# A nanobody against shikimate kinase, mutation by mutation

The surface this nanobody covers on shikimate kinase from Rhodocytophaga is a patchwork of helices and loops, with oily side chains set among charged ones. Structures and binding outcomes here are all computed, not measured.

The target: MRIYLVGMPGSGKSTMGKALARLLQYTFIDLDDRIISQEGMSIAQIFEQKGENYFREAEKQALQATFEEQNILVATGGGTPCFFDNMEQINAQGTSIFLNIPLKQIAGRLSPEKNKKIIRPLFDGKSEEQIKESLQLMWEKRFPFYKQAHLHITSPQTKPEKVMEMLLKTNY

The starting nanobody: QVQLVESGGGLVQPGGRLRLSCAASGFTSYIELTQWYRQSPGTERELVAAIFSFPGGTDYGDSVKGRFTISRDNAKTTVYLEMNSLKPEDTATYYCSAIAGAGYYWGRGTQVTVSS

The predicted pose of the binder on its target:
């Protein structure tokens, strides 16, 4: 079986993906790491040296290569589902899981410190609110792709064992 | 270290033009969203423009639509704000911010002053 995690940056795709892959005894794949390995440079260097169009083609090719593998769990990039027919192919070739964590929770995870220190005074006190507003803009554009996932996880407290139980019930 | 550095601010007459730059350095993840905000003394921060990493990926505040353009260079490490037909009410400190990987980042700002 092939399992694909989709969701916003900060939704916990890598953390959940590793735990779930361990429970299933699947190979965990970070799609960005595959792209880095194939290109021999960081994602930032790919954008700098070759541009976004090149990166998105490399991402599509890396994703398509996973369709030849079995017993894998793939953490996709936040934008992966939104380009080409990638979300359609994910759903045709495997089982997709949308980590639909509330934007407020994601904003808390993206803050520099959980202790609520204000490192840059221009974002004092309201840094989580500012992050949430930025996430809302991105969400409105990406949600139509993420919502197509087969399974949706909405609670940040959902344990990997529960997700595995859901997967086994939906896989005929 | 991850940094965002704004530049290109200054004093300009009404009707003038400026180009702001937001230079990103030290990032190891691609930048999913870059935004320009502005703030005048005694006011709340206002979204000016946003550029996303996906198709159709720009958005603008209502007060700047048609006058300002956000763009990225071919290297994708610098984001620009082209400001045309500048008005006194555009006077503010302009900040860039970014979401990249699991982090949220912002710069220290650059001052734009539009006065006759």

Residues are numbered sequentially along each chain, not by an antibody scheme. Each step mutates the working design, the best so far, and is compared with it.

## Contacts from CDR3 and CDR1

Step 1 combines I99F and G103R in CDR3. The binder's Ile99 lies against the target's Pro9, Ser134, Leu135 and Met138, while Gly103 grazes target Leu110. The double mutant plausibly binds worse, the prediction suggests. It finds no reliable placement on the target, and neither mutation can be singled out. The starting sequence remains the working design.

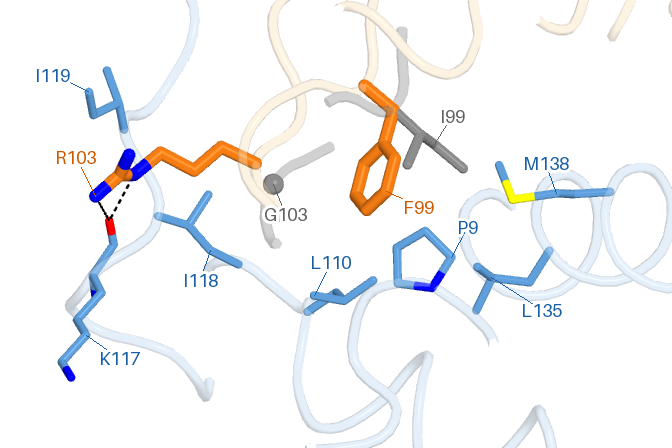
I99F and G103R near target Pro9, Leu110, Leu135 and Met138, with old side chains in gray, new ones in orange and target residues in blue. Throughout, dashed lines are the polar contacts of just the one model drawn; the text goes by what most predictions agree on, which may be fewer bonds.

Step 2 makes Y30S and E32M in CDR1. The binder's Tyr30 rests on target Ile43, Phe47 and Phe55. Its Glu32 touches target Pro9 and Met138 and forms a salt bridge with Arg142. So edited, the nanobody is expected to bind less strongly. Its position is uncertain, and losing the ring, the charge or both could be responsible. The pair is dropped.

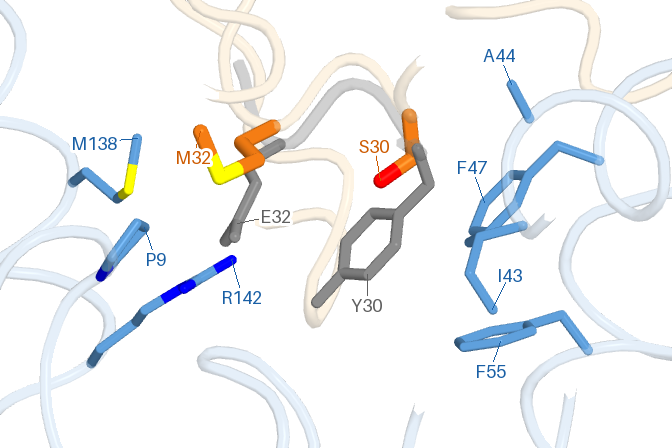
Y30S and E32M with target Ile43, Phe47, Phe55, Met138 and Arg142.

Step 3 tries I99F alone, replacing the isoleucine that meets target Pro9, Ser134, Leu135 and Met138. The predicted grip neither tightens nor loosens. Phenylalanine trades target Ser134 for Leu110 and keeps the other contacts, so this hydrophobic patch seems to accept either side chain. The working design is unchanged.

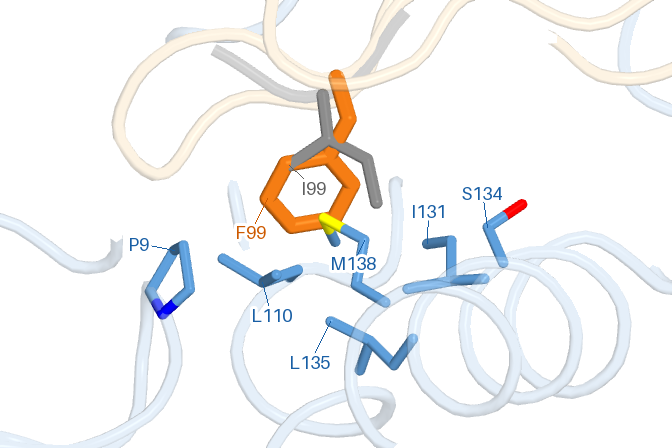
I99F among target Pro9, Leu110, Leu135 and Met138.

Step 4 tries G103R alone, at the glycine that skims target Leu110. Computed binding comes out about equal to the working design. The arginine forms a salt bridge with target Glu113, perhaps too exposed to water to add much, and is not kept. Each half of step 1 is therefore tolerated alone, and the contacts do not explain their poor showing together.

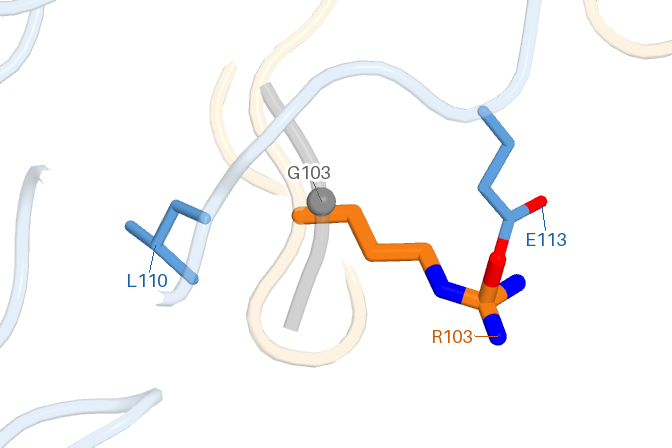
G103R with target Leu110 and Glu113.

## Around the target's Arg142 and Phe83

Step 5 pairs E32R with S53L. The binder's Glu32 bridges to target Arg142, and Ser53 in CDR2 has a backbone hydrogen bond with target Arg56. The predicted verdict is impairment. No trustworthy pose emerges. An arginine facing Arg142 would probably be repelled, though the leucine may share the blame, and both are discarded.

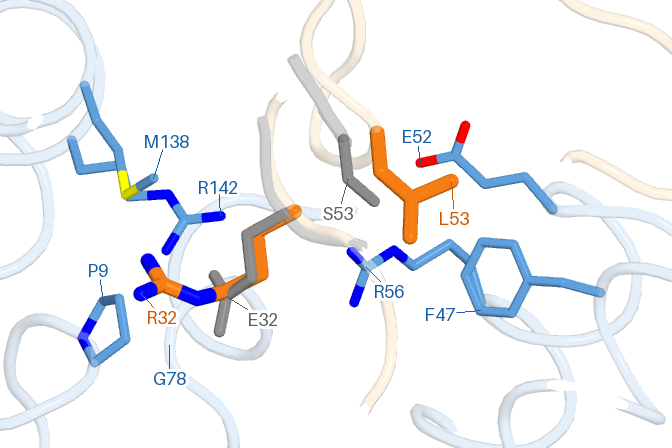
E32R and S53L, laid onto the earlier design's pose, near target Arg56, Met138 and Arg142.

Step 6 makes E32D and Y104F, changing the binder's partner for target Arg142 and the CDR3 tyrosine that leans on target Ile131. This variant plausibly binds the same in the model. The shorter aspartate keeps the salt bridge, and the phenylalanine touches target Ile118 as well as Ile131. Preserving both the charge and the ring likely explains the tie. Neither is carried forward.

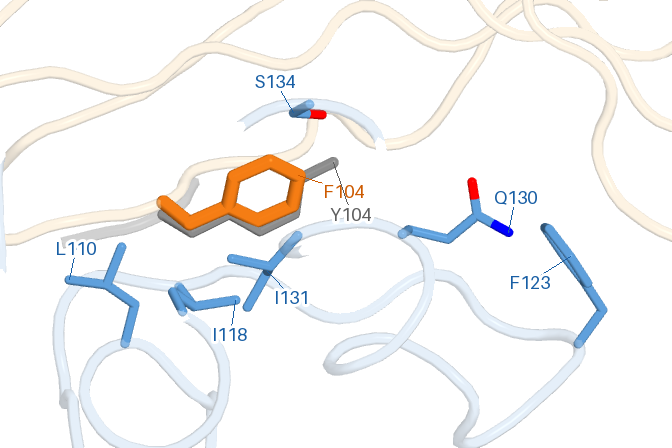
Y104F near target Ile118, Gln130 and Ile131.

Step 7 brings F52M and Y104N. The binder's Phe52 covers target Leu137, Met138 and Lys141, and Tyr104 meets target Ile131. The nanobody is predicted to bind just as strongly, and the working design stands. The pose shifts: methionine holds on to Leu137 and Met138, while asparagine hydrogen-bonds to the backbone of target Leu110. The rearrangement may offset the loss of the rings.

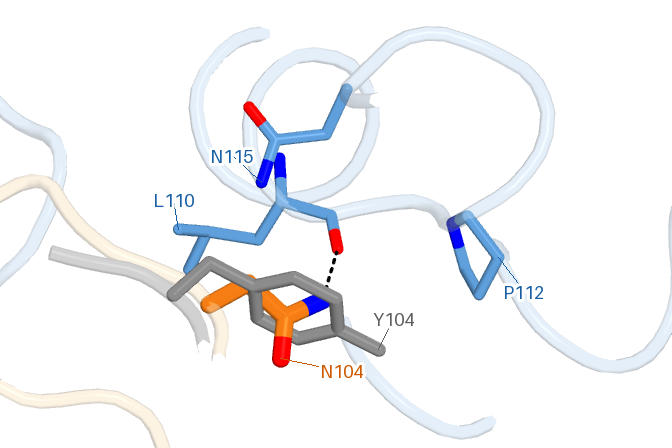
Y104N, with the old binder laid onto the new pose, near target Leu110, Pro112 and Asn115.

Step 8 is P55L, at a CDR2 proline that sits against target Phe83. The modelled grip loosens. The complex cannot be placed with confidence, so contacts offer no explanation. Proline restricts the backbone and may hold this loop in a shape that leucine does not. The proline stays.

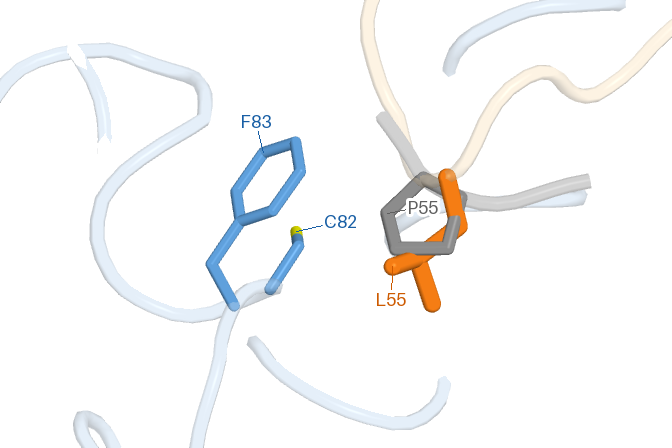
P55L beside target Cys82 and Phe83.

## Along the target helix from Gln130 to Arg142

Step 9 combines I99F with Y104L. The binder's Ile99 sits among target Pro9, Ser134, Leu135 and Met138, and Tyr104 against target Ile131. Predicted binding comes out far stronger, and this becomes the working design.

Phe99 makes the same contacts as in step 3, while Leu104 nestles against target Gln130 and Ile131. Elsewhere, the binder's Leu33 and Gln35 reach target Leu137, and its Tyr37 gives up a hydrogen bond to target Ser134. Since I99F alone was neutral, the leucine appears to make the difference, though it may need Phe99 alongside. Its compact, branched shape probably lets the binder settle better along the helix.

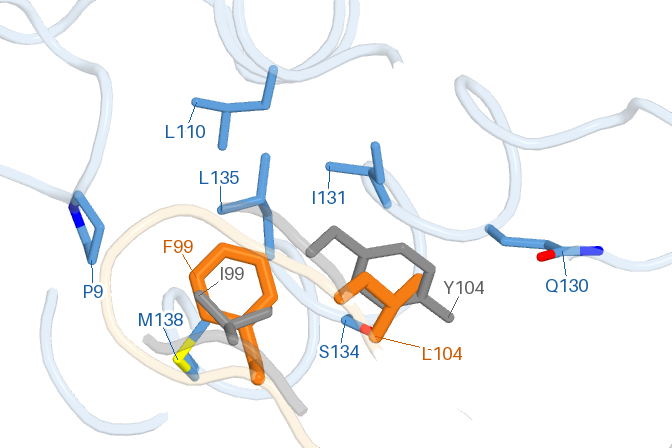
I99F and Y104L with target Pro9, Leu110, Gln130, Ile131, Leu135 and Met138.

Step 10 is E32V, at the binder glutamate whose contact is now just the salt bridge to target Arg142. The computed verdict is severe impairment. No dependable pose is found. Valine cannot pair with arginine, and with aspartate tolerated earlier, this lone mutation points to the negative charge as what matters. Glu32 stays.

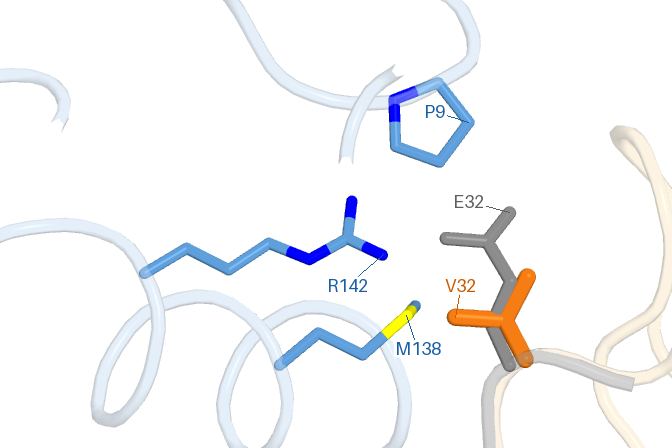
E32V near target Pro9, Met138 and Arg142.

Step 11 is L33M, at a CDR1 leucine touching target Ser134, Leu137 and Met138. With it, the nanobody plausibly binds better by prediction, and it joins the working design. Methionine touches the same residues, but CDR2 adjusts. The binder's Phe54 gains target Gly78 and Gly79, Pro55 moves from target Phe83 to Cys82, and Ser53 loses its hydrogen bond to target Arg56. A flexible, still hydrophobic side chain may give the neighbouring loop room to seat itself.

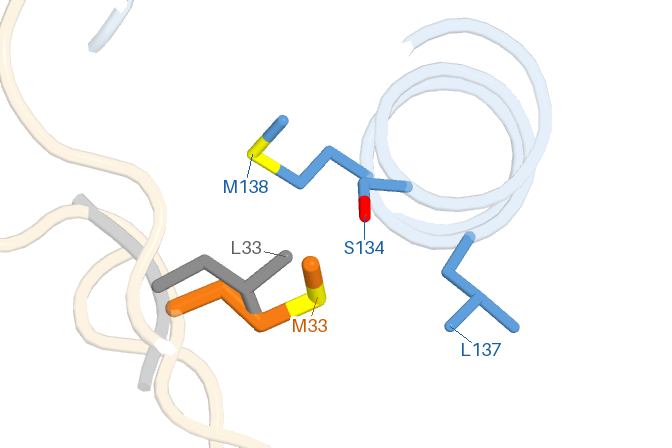
L33M against target Ser134, Leu137 and Met138.

## CDR3 beside the target's Lys117 and Ile131

Step 12 makes S29R and L104Y. The binder's Ser29 only brushes target Ala44, while Leu104 contacts target Gln130 and Ile131. This version is expected to bind much less strongly and is set aside. The arginine hardly engages the target. The tyrosine keeps Ile131, loses Gln130 and hydrogen-bonds to target Ser134, and several contacts of the starting design return. That suggests the ring undoes the fit gained in step 9, although S29R may contribute.

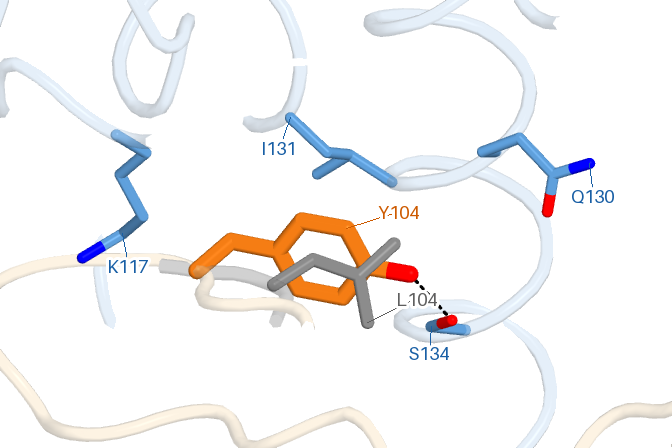
L104Y with target Gln130, Ile131 and Ser134.

Step 13 is G103E, at the binder glycine that now lies just within reach of target Lys117. The predicted grip loosens sharply. Glutamate makes no salt bridge with that lysine, and farther away the binder's Asp59 ends up near the like-charged target Glu140. Arginine was tolerated here in the starting design, so size alone is a doubtful cause, and the local contacts do not explain the drop. Glycine is retained.

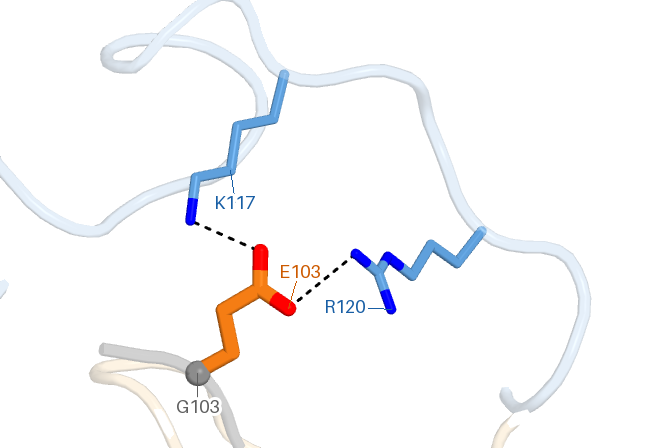
G103E near target Lys117 and Arg120.

Step 14 is L104Q, replacing the leucine that lies on target Gln130 and Ile131. Modelled binding comes out weaker than for the working design. Glutamine loses both contacts and hydrogen-bonds to target Ser134 instead, apparently a poor exchange for close nonpolar packing. It is not adopted.

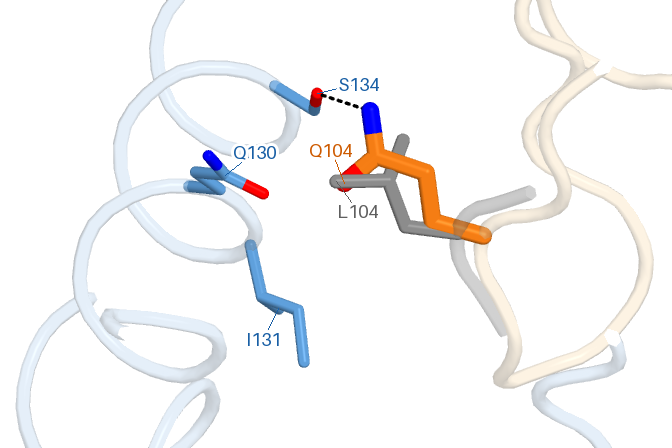
L104Q with target Gln130, Ile131 and Ser134.

Step 15 is L104S, again at the binder's contact with target Gln130 and Ile131. The predicted verdict is a large impairment. Serine makes only glancing contact with target Ile118 and Ile131, and the binder's Asp59 loses a salt bridge to target Lys141. Serine is probably too small to fill the space, so leucine stays.

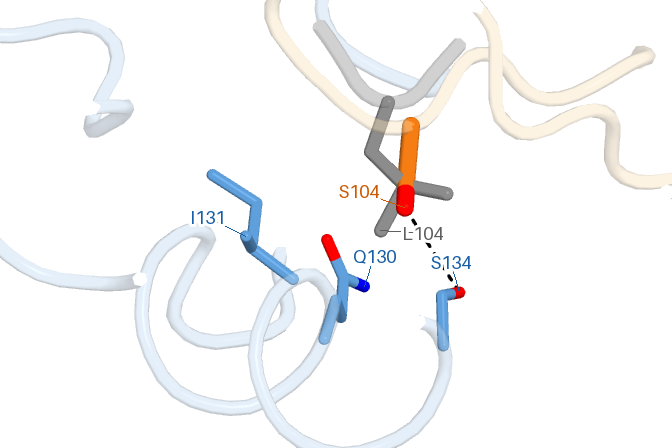
L104S near target Gln130, Ile131 and Ser134.

Step 16 is L104E, putting an acid where leucine meets target Gln130 and Ile131. The variant plausibly binds far worse, according to the prediction, and is dropped. Like glutamine, glutamate swaps those contacts for a hydrogen bond to target Ser134, and the bridge from binder Asp59 to target Lys141 goes too. An unpaired charge beside Ile131 likely adds to the cost.

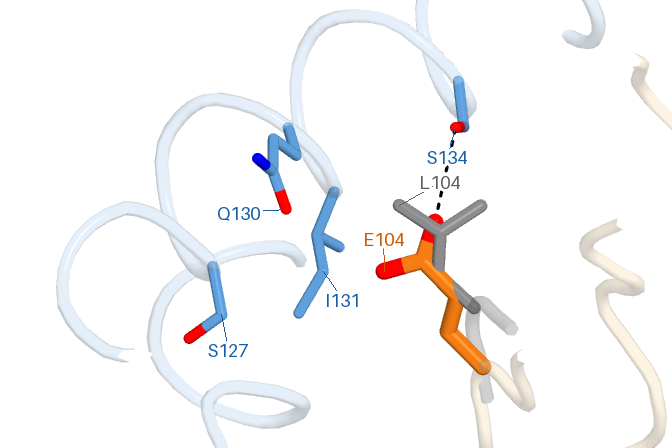
L104E with target Ser127, Gln130, Ile131 and Ser134.

## CDR1 against the target's Phe47 and Met138

Step 17 combines Y30I and E32A. The binder's Tyr30 rests on target Ile43 and Phe47, and Glu32 pairs with target Arg142. So changed, the nanobody is computed to bind much less strongly. Isoleucine still finds target Phe47 and adds Phe55, but alanine scarcely reaches Arg142, and the binder's Arg72 loses its salt bridge to target Glu52. The missing acid is the likelier cause, given E32V, though Y30I is untested alone. Neither is kept.

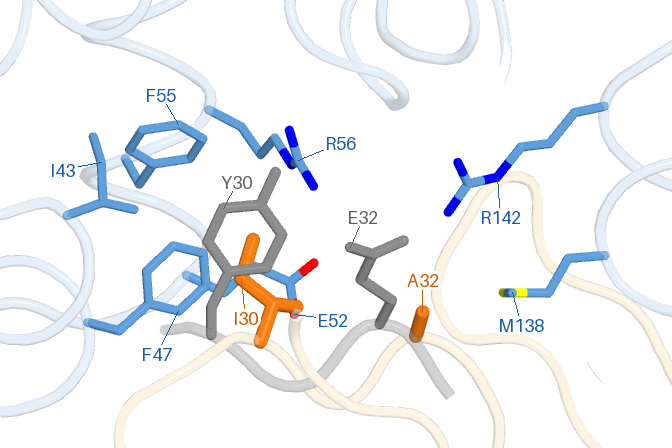
Y30I and E32A with target Ile43, Phe47, Phe55, Met138 and Arg142.

Step 18 is M33Q, at the methionine spanning target Ser134, Leu137 and Met138. The modelled grip loosens greatly, so methionine stays. Glutamine hydrogen-bonds to Ser134 and to the helix backbone but loses Leu137, and the binder's Phe52 comes away from target Met138. Since leucine and methionine both fit, this site seems to value a hydrophobic side chain above extra hydrogen bonds.

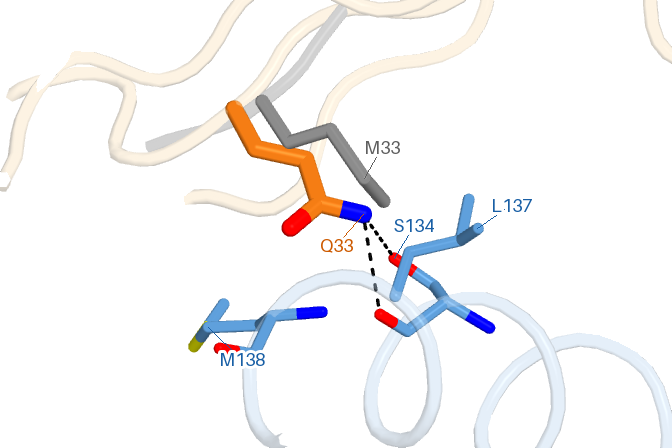
M33Q against target Ser134, Leu137 and Met138.

## What this target wants

The best design overall comes from step 11 and carries L33M, I99F and Y104L. It is predicted to bind far better than the start, with moderate confidence in the modelled interface.

Its sequence: QVQLVESGGGLVQPGGRLRLSCAASGFTSYIEMTQWYRQSPGTERELVAAIFSFPGGTDYGDSVKGRFTISRDNAKTTVYLEMNSLKPEDTATYYCSAFAGAGLYWGRGTQVTVSS

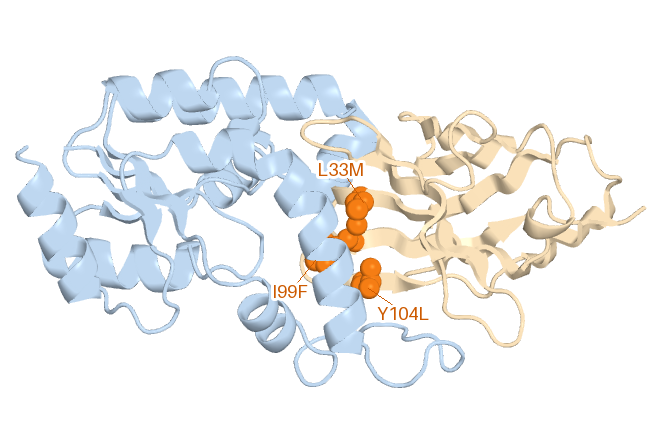
The whole final complex, with the target in pale blue, the binder in pale orange and side chains that differ from the start as orange spheres.

The predictions favor hydrophobic cover for the target helix that carries Ile131, Leu135, Leu137 and Met138. On the binder, that means leucine at 104, methionine ahead of leucine at 33, and phenylalanine at 99, which was neutral alone but accompanies Leu104 in the largest gain. They also favor an acid at 32 facing target Arg142: aspartate appears to serve as well as glutamate, and every variant without one fares worse.

Proline at 55 and glycine at 103 are best left in place. The binder's Tyr30, Phe52 and Phe54 supply aromatic contacts, and its Asp59 and Arg72 pair with target Lys141 and Glu52, though none of these was tested alone.

The predictions argue against glutamate at 103, against combining Arg103 with Phe99, and against replacing Met33 or Leu104 with polar side chains. At those last two positions, a new hydrogen bond to target Ser134 repeatedly fails to make up for lost hydrophobic contact.